The target is ribonuclease VapC from a Candidatus Woesearchaeota archaeon.

Target sequence: MAVLDSSFVIDVLRNYKPALELLEQIERHETIFVTAITIMELWEGALKDKMPEHEKKVVEDFLGATNILNFDMRAAKRTAEINHELSRTPIEPEDAMIAGITFVQGETLVTRDQDFAMIPGLKVLKY

Starting minibinder: SEIIEEIRRKLEALLSELKAAGVPDEERRKKLEEAASGVYSELKRAGASLSILFSLIALRRPIIRQ

A model of the two together, with the target as the first chain:
Amino acid sequence: MAVLDSSFVIDVLRNYKPALELLEQIERHETIFVTAITIMELWEGALKDKMPEHEKKVVEDFLGATNILNFDMRAAKRTAEINHELSRTPIEPEDAMIAGITFVQGETLVTRDQDFAMIPGLKVLKY
Amino acid sequence: SEIIEEIRRKLEALLSELKAAGVPDEERRKKLEEAASGVYSELKRAGASLSILFSLIALRRPIIRQ
Repeated sequence: MAVLDSSFVIDVLRNYKPALELLEQIERHETIFVTAITIMELWEGALKDKMPEHEKKVVEDFLGATNILNFDMRAAKRTAEINHELSRTPIEPEDAMIAGITFVQGETLVTRDQDFAMIPGLKVLKY
Repeated sequence: SEIIEEIRRKLEALLSELKAAGVPDEERRKKLEEAASGVYSELKRAGASLSILFSLIALRRPIIRQ
């Protein structure tokens, strides 16, 4: 299974070709997941958009096509451990939560953000 | 890819027709949204791949905003 981070999803929805090509490759062999944290970020972006009703529809269509991983107790504990391990070089709270969810599922995170590589034991596919 | 380009051409043709007819921006965007949503729903029901569905979502955003 492959978990898409928020930046990858945003790139796909902006028609960024390298992200779309990677998604096509991954999808041939992997089930695609997004986290509830990415949903929160996309919906917040839609609410702030100049055309919010259009952007809400974009987000809803995206969500209807994907599989969603929730932020549960195991993910919350792992997120806290990640934040503790990275206290000298902290990452954004939302990124730590995404990493925590991905880690407890034992899956690969698809991202362009080098900061995720600092998390021990997290499988990362960079693009 | 070929199906995405065909859909792009159809949506862009609709955009051009509505602009040439002087359709107000809000009504034009609503008509484009309805057309794009119809194609999306058909492809999703037909079991289209995730990359196709996401490409269609990405494709329609800039067209509707025009």

All structures and binding outcomes here are computer predictions, not measurements.

With the starting binder as our reference, the design to beat, what is S49E/A58W likely to do to binding?

Prediction: Likely diminish it greatly. In the reference, binder Ser49 only grazes target Glu27, while Ala58, on the binder's third helix, rests against target Leu13 and Asn15. The variant cannot be placed on the target with confidence. Tryptophan may be too bulky, or the new glutamate may repel Glu27, but the two effects cannot be separated.

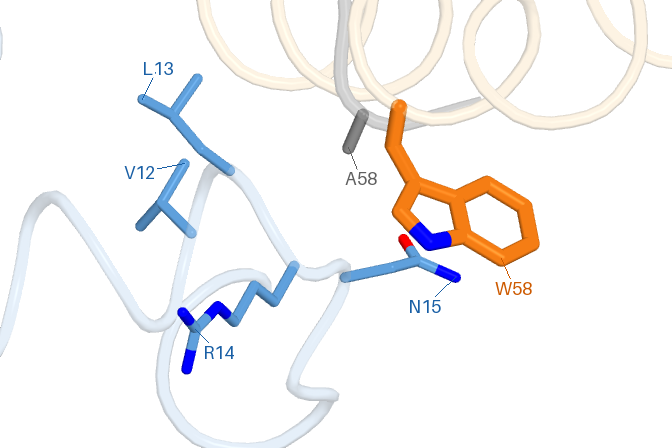
A58W beside target Val12, Leu13, Arg14 and Asn15, with the old side chain gray, the new one orange and target residues blue. Throughout, dashed lines are the polar contacts of just the one model drawn; the text counts only contacts that most of the models share.

Would R29K likely compromise the binder's hold on the target?

Prediction: Yes, it likely would. Arg29, on the binder's second helix, lies against target Met51, and lysine does too. Charge and contact both survive, so neither explains the loss.

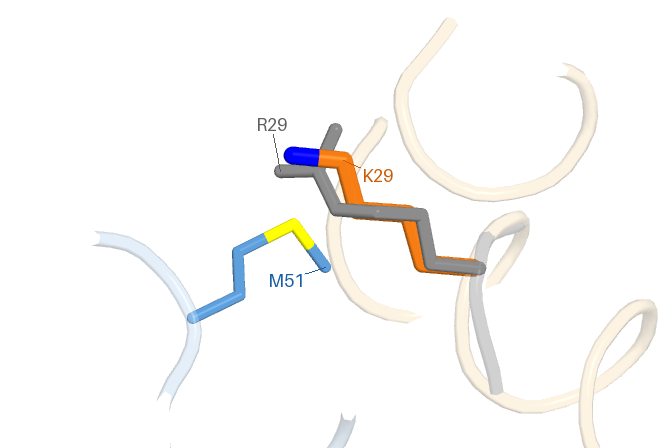
R29K next to target Met51.

If R61K were the only difference from the reference, would binding remain the same?

Prediction: No, it is expected to decrease. Arg61, on the binder's third helix, forms a salt bridge with target Glu55, touches Val58 and donates a hydrogen bond to the Leu13 backbone. Lysine keeps the salt bridge but loses the other partners, suggesting that charge alone is not what this position contributes.

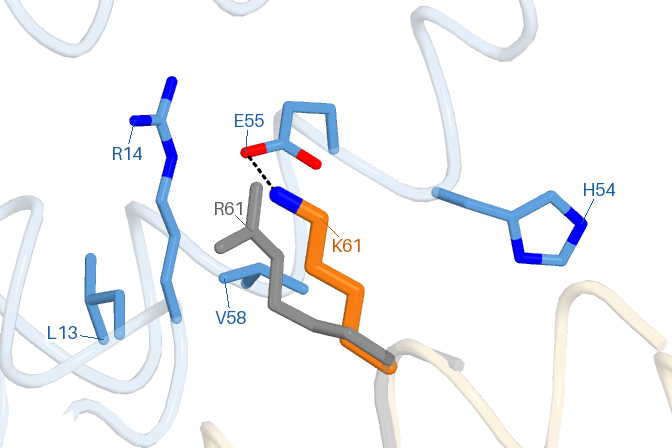
R61K among target Leu13, Glu55 and Val58.

Would the L50F/S51T variant hurt the binder's grip?

Prediction: Yes, it would probably weaken it. At the start of the binder's third helix, Phe50 keeps leucine's contacts with target Ile32 and Ala65 and adds Leu23 and Thr66. Binder Thr51 preserves serine's hydrogen bonds to target Glu27. Nothing obvious is lost, a reminder that touching more of the target need not mean fitting it better.

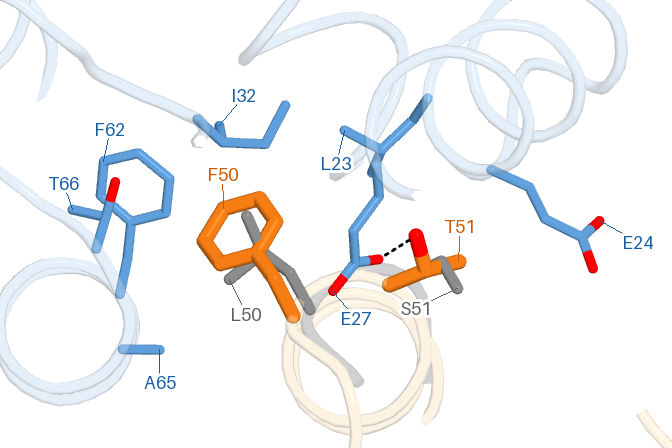
L50F/S51T with target Leu23, Glu27, Ile32, Ala65 and Thr66.

How does binding shift, if at all, with Y40F?

Prediction: It shows no appreciable shift. Removing the hydroxyl from Tyr40, on the binder's second helix, removes a hydrogen bond to the backbone of target Asp61, while the ring still leans on that residue. The bond apparently adds little, and the reference keeps tyrosine.

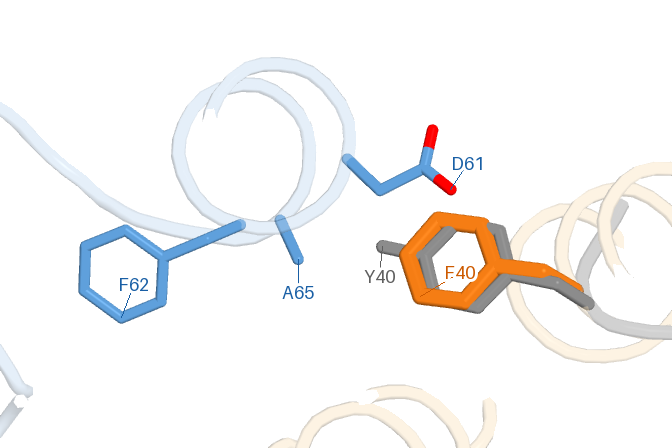
Y40F near target Asp61, Phe62 and Ala65.

Does the R29L variant bind less well than the reference?

Prediction: Yes, probably less well. Leucine seems a natural partner for target Met51, and it does maintain that contact. Since lysine also falls short, arginine's reach or flat guanidinium group may matter at binder position 29, though the contacts do not show how.

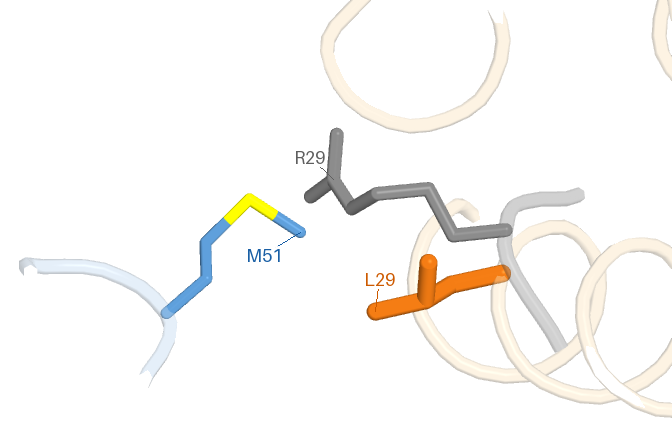
R29L alongside target Met51.

What is F54M/P62Q likely to do to binding?

Prediction: Likely enhance it. Binder Met54 occupies the same hydrophobic patch as phenylalanine, formed by target Val12, Leu23 and Phe62. Binder Pro62 has no lasting target contact, whereas Gln62 hydrogen-bonds to target Asn15. Next door, binder Arg61 loses its bond to the target Leu13 backbone.

A flexible methionine may settle more comfortably, and removing proline may steady the third helix, but neither replacement is tested alone. Both carry forward into the new reference.

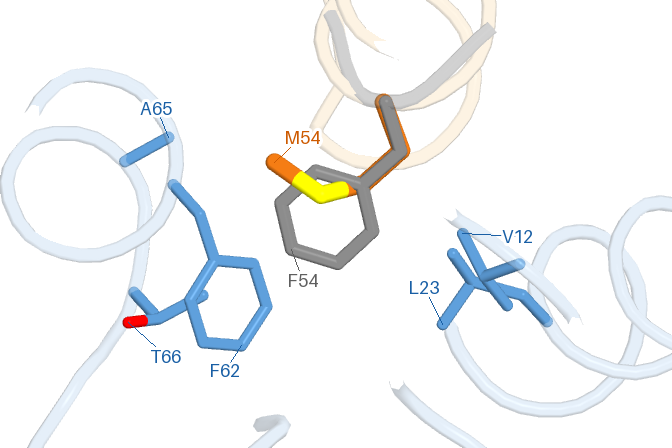
F54M against target Val12, Leu23 and Phe62.

Would R65F likely compromise the binder's hold?

Prediction: Yes, the hold would likely loosen. Arg65, near the end of the binder's third helix, forms salt bridges with target Asp49 and Glu55 and touches Met51. Phenylalanine lies against target Met51, His54 and Glu55, but that packing seems a poor substitute for pairing with the acidic side chains.

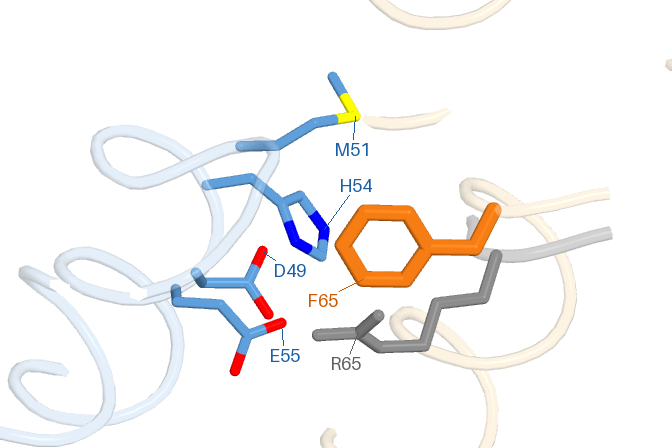
R65F with target Asp49, Met51, His54 and Glu55.

If K44I/R65E were the only difference from the reference, would binding remain the same?

Prediction: No, it is expected to fall sharply. Lys44, on the binder's second helix, hydrogen-bonds to the backbone of target Gly64, while isoleucine finds no stable partner. Binder Glu65 gives up arginine's salt bridges and puts a negative charge near target Glu55. The charge reversal is a plausible culprit, although the lost lysine bond may contribute.

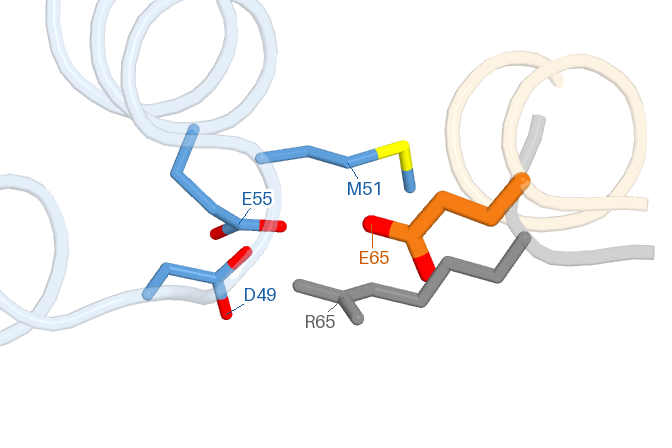
R65E near target Asp49, Met51 and Glu55.

Would the S51L/R61K variant hurt the binder's grip?

Prediction: No, modelled binding holds about steady, and the reference is unchanged. Binder Leu51 loses serine's side-chain hydrogen bond to target Glu27 but keeps the backbone one and reaches target Leu20 and Leu23. Binder Lys61 pairs with target Glu55 and this time retains Val58.

The leucine may offset a cost of lysine. Alternatively, R61K may cost less now, since this reference already lacks the bond to target Leu13.

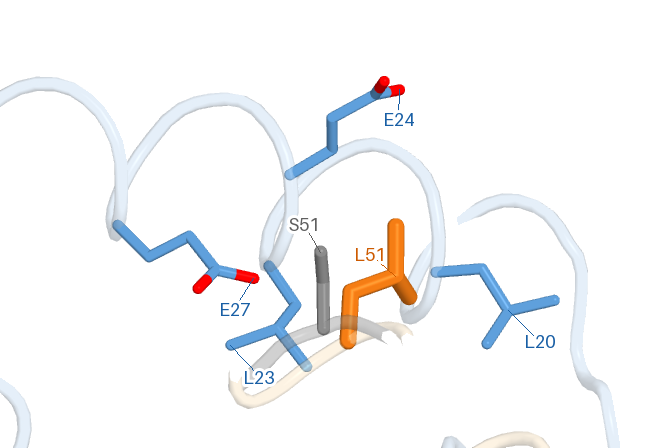
S51L beside target Leu20, Leu23, Glu24 and Glu27.

How does binding shift, if at all, with I57A/R65E?

Prediction: It shifts steeply downward. Ile57, midway along the binder's third helix, nestles among target Leu13, Val58, Asp61 and Phe62. No reliable bound arrangement emerges for the variant. Alanine presumably leaves a hollow while binder Glu65 faces the target's acids, though the share due to each is unknown.

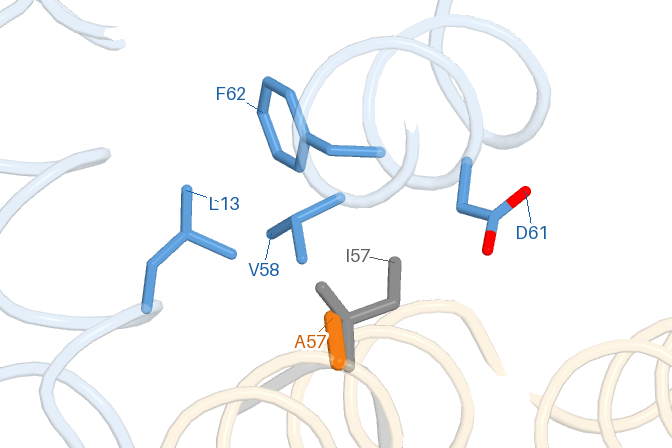
I57A among target Leu13, Val58, Asp61 and Phe62.

Does the E33K/L53F variant bind less well than the reference?

Prediction: Yes, probably far less well. Glu33, on the binder's second helix, hydrogen-bonds to target His54 and touches Lys57, while binder Leu53 just brushes target Ala65. The variant's position on the target is uncertain. A lysine might repel target Lys57, or phenylalanine might crowd the interface.

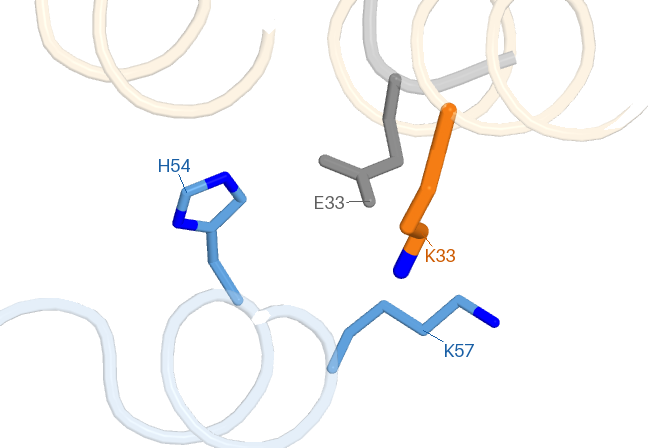
E33K next to target His54 and Lys57.

What is Y40E likely to do to binding?

Prediction: Likely enhance it. This is surprising, because binder Glu40 abandons tyrosine's packing and hydrogen bond with target Asp61 and sits near that residue's like charge. Binder Ile57 also loses contact with target Val58 and Phe62. The contacts do not account for the gain, but Glu40 joins the reference.

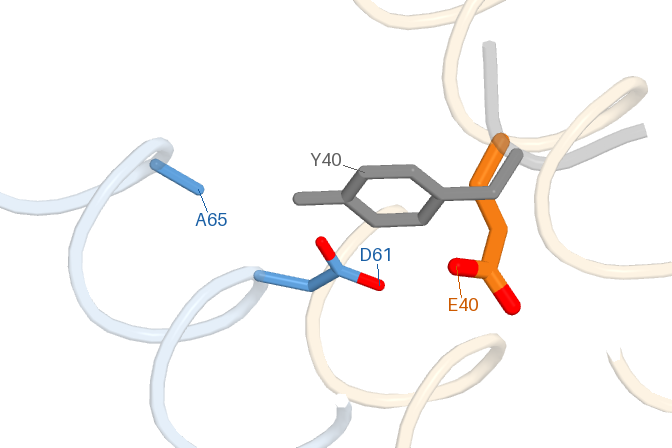
Y40E near target Asp61 and Ala65.

Would E33S/L50K likely compromise the binder's hold?

Prediction: Unlikely; the hold probably stays about the same. Binder Ser33 loses the hydrogen bond to target His54. Binder Lys50 lets go of target Ile32 but still touches Ala65 and bonds to Glu27 through its own backbone. Binder Ser49 gains a hydrogen bond to that same glutamate, which may compensate. Neither replacement is kept.

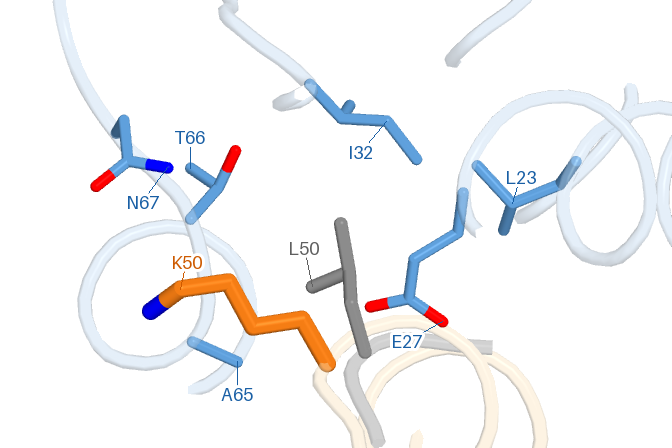
L50K with target Glu27, Ile32 and Ala65.

If A36G/R61M were the only difference from the reference, would binding remain the same?

Prediction: No, it is expected to increase. Binder Met61 gives up the salt bridge to target Glu55, but it also removes a positive charge near target Arg14 and lies against Met51, His54 and Val58. An uncharged chain may suit this partly hydrophobic surface better than arginine or lysine does.

Position 36, on the binder's second helix, has no persistent target contact before or after, although an indirect effect is possible. Binder Gln62 loses its bond to target Asn15, so that bond seems dispensable. This variant becomes the reference.

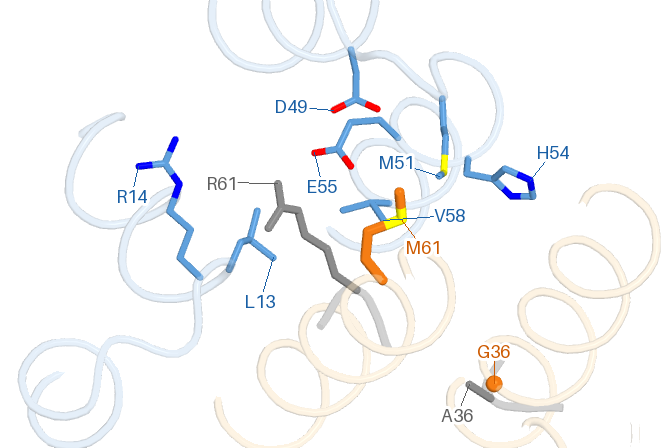
A36G/R61M with target Arg14, Met51, His54, Glu55 and Val58.

Would the M54A/R65F variant hurt the binder's grip?

Prediction: Yes, it would likely weaken binding. Binder Met54 now touches target Val12, Leu13 and Phe62, and alanine reaches only Phe62. Binder Phe65 again forfeits the salt bridges to target Asp49 and Glu55. Because R65F is unfavorable alone, the cost of trimming methionine remains unclear.

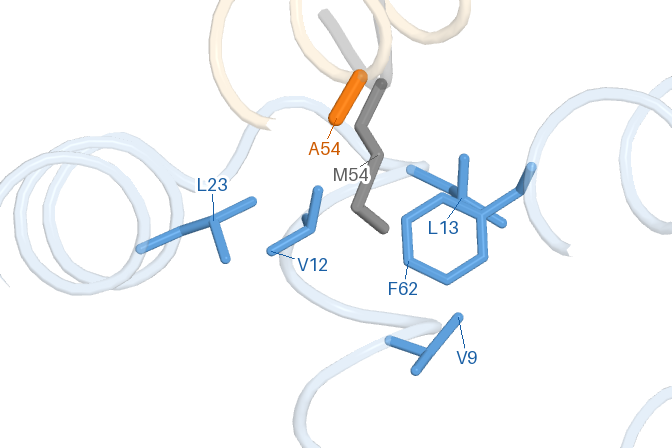
M54A facing target Val12, Leu13 and Phe62.

How does binding shift, if at all, with E40D/S51K?

Prediction: It hardly shifts, so the reference stands. Binder Asp40, like glutamate, sits near the negative charge of target Asp61. Binder Lys51 trades serine's side-chain bond to target Glu27 for a salt bridge with Glu24 and contact with Leu20. Both replacements could be neutral, or their effects could cancel.

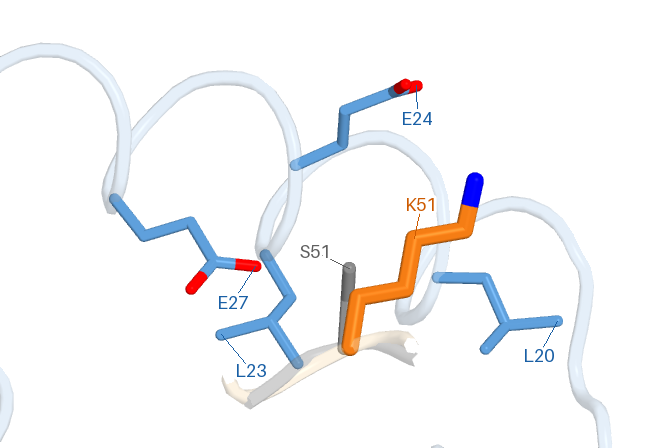
S51K beside target Leu20, Leu23, Glu24 and Glu27.

Does the variant with E40D alone bind less well than the reference?

Prediction: Yes, probably much less well. Either acid at binder position 40 lies near target Asp61, so the shorter side chain may simply hold its charge in a worse spot. Elsewhere, binder Ser49 loses its bond to target Glu27 and binder Met61 slips off target Met51, though these changes hardly explain so large a drop. The comparison suggests that S51K compensates for Asp40 in the previous variant.

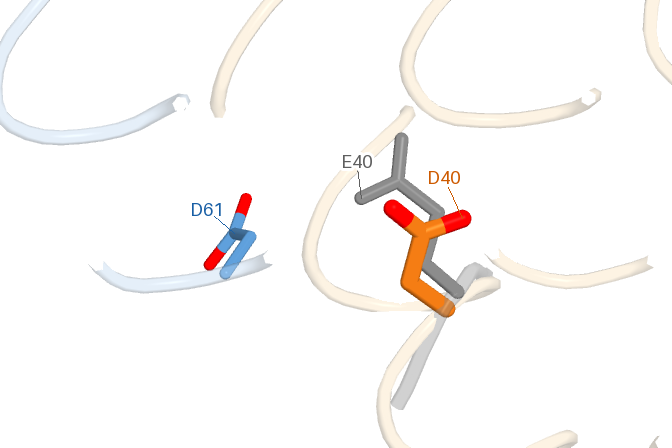
E40D next to target Asp61.

What is S51H/M54D likely to do to binding?

Prediction: Likely diminish it severely. The variant has no convincing placement on the target. Aspartate at binder position 54 would push a charge into the hydrophobic patch of target Val12, Leu13 and Phe62, where shedding water is costly. That seems the likelier cause, since other variants accommodate large residues at binder position 51, but histidine cannot be cleared.

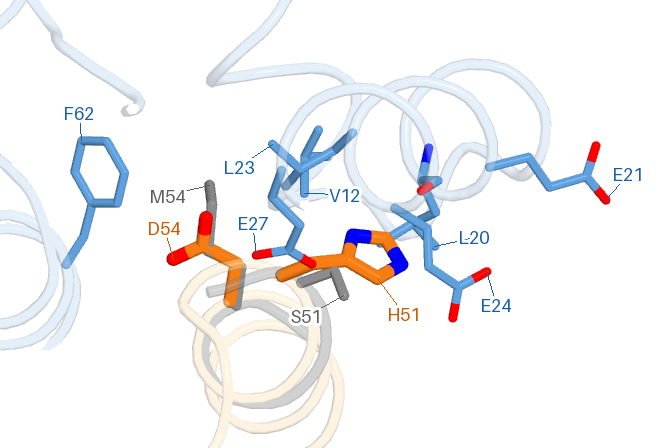
S51H/M54D laid onto the reference's pose, near target Val12, Leu23, Glu24, Glu27 and Phe62.

The best design overall carries A36G/Y40E/F54M/R61M/P62Q. Its interface is confidently modelled, and it is predicted to bind far better than the starting binder.

Final sequence: SEIIEEIRRKLEALLSELKAAGVPDEERRKKLEEAGSGVESELKRAGASLSILMSLIALRMQIIRQ

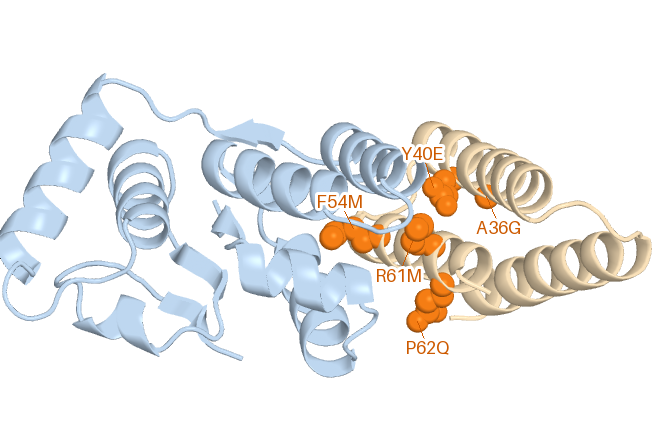
The whole final complex, with the target pale blue, the binder pale orange and side chains that differ from the start as orange spheres.

For this target, the predictions favor a binder whose third helix presents a hydrophobic stripe. Binder Leu50 meets target Leu23, Ile32 and Ala65; binder Met54 covers target Val12, Leu13 and Phe62; and binder Ile57 and the small Ala58 sit against target Val58 and Leu13, respectively. Binder Met61 extends the stripe to target Met51 and His54. Most of these preferences come from paired replacements, so their individual weights are uncertain.

Around the stripe, the predictions favor binder Arg65 for target Asp49 and Glu55, binder Arg29 against target Met51, and glutamate over tyrosine or aspartate at binder position 40. The best design also keeps hydrogen bonds from binder residues 49 to 51 to target Glu27, from binder Lys44 to target Gly64, and a salt bridge from binder Arg60 to target Asp61. Binder position 51 appears to leave room for variety.

On the binder, the predictions argue against replacing Arg29 or Arg65, and against Asp40 on its own. They also counsel caution with features of the poorest paired variants: an acid at 54 or 65, alanine at 57, a bulky ring at 53 or 58, and a positive charge at 33.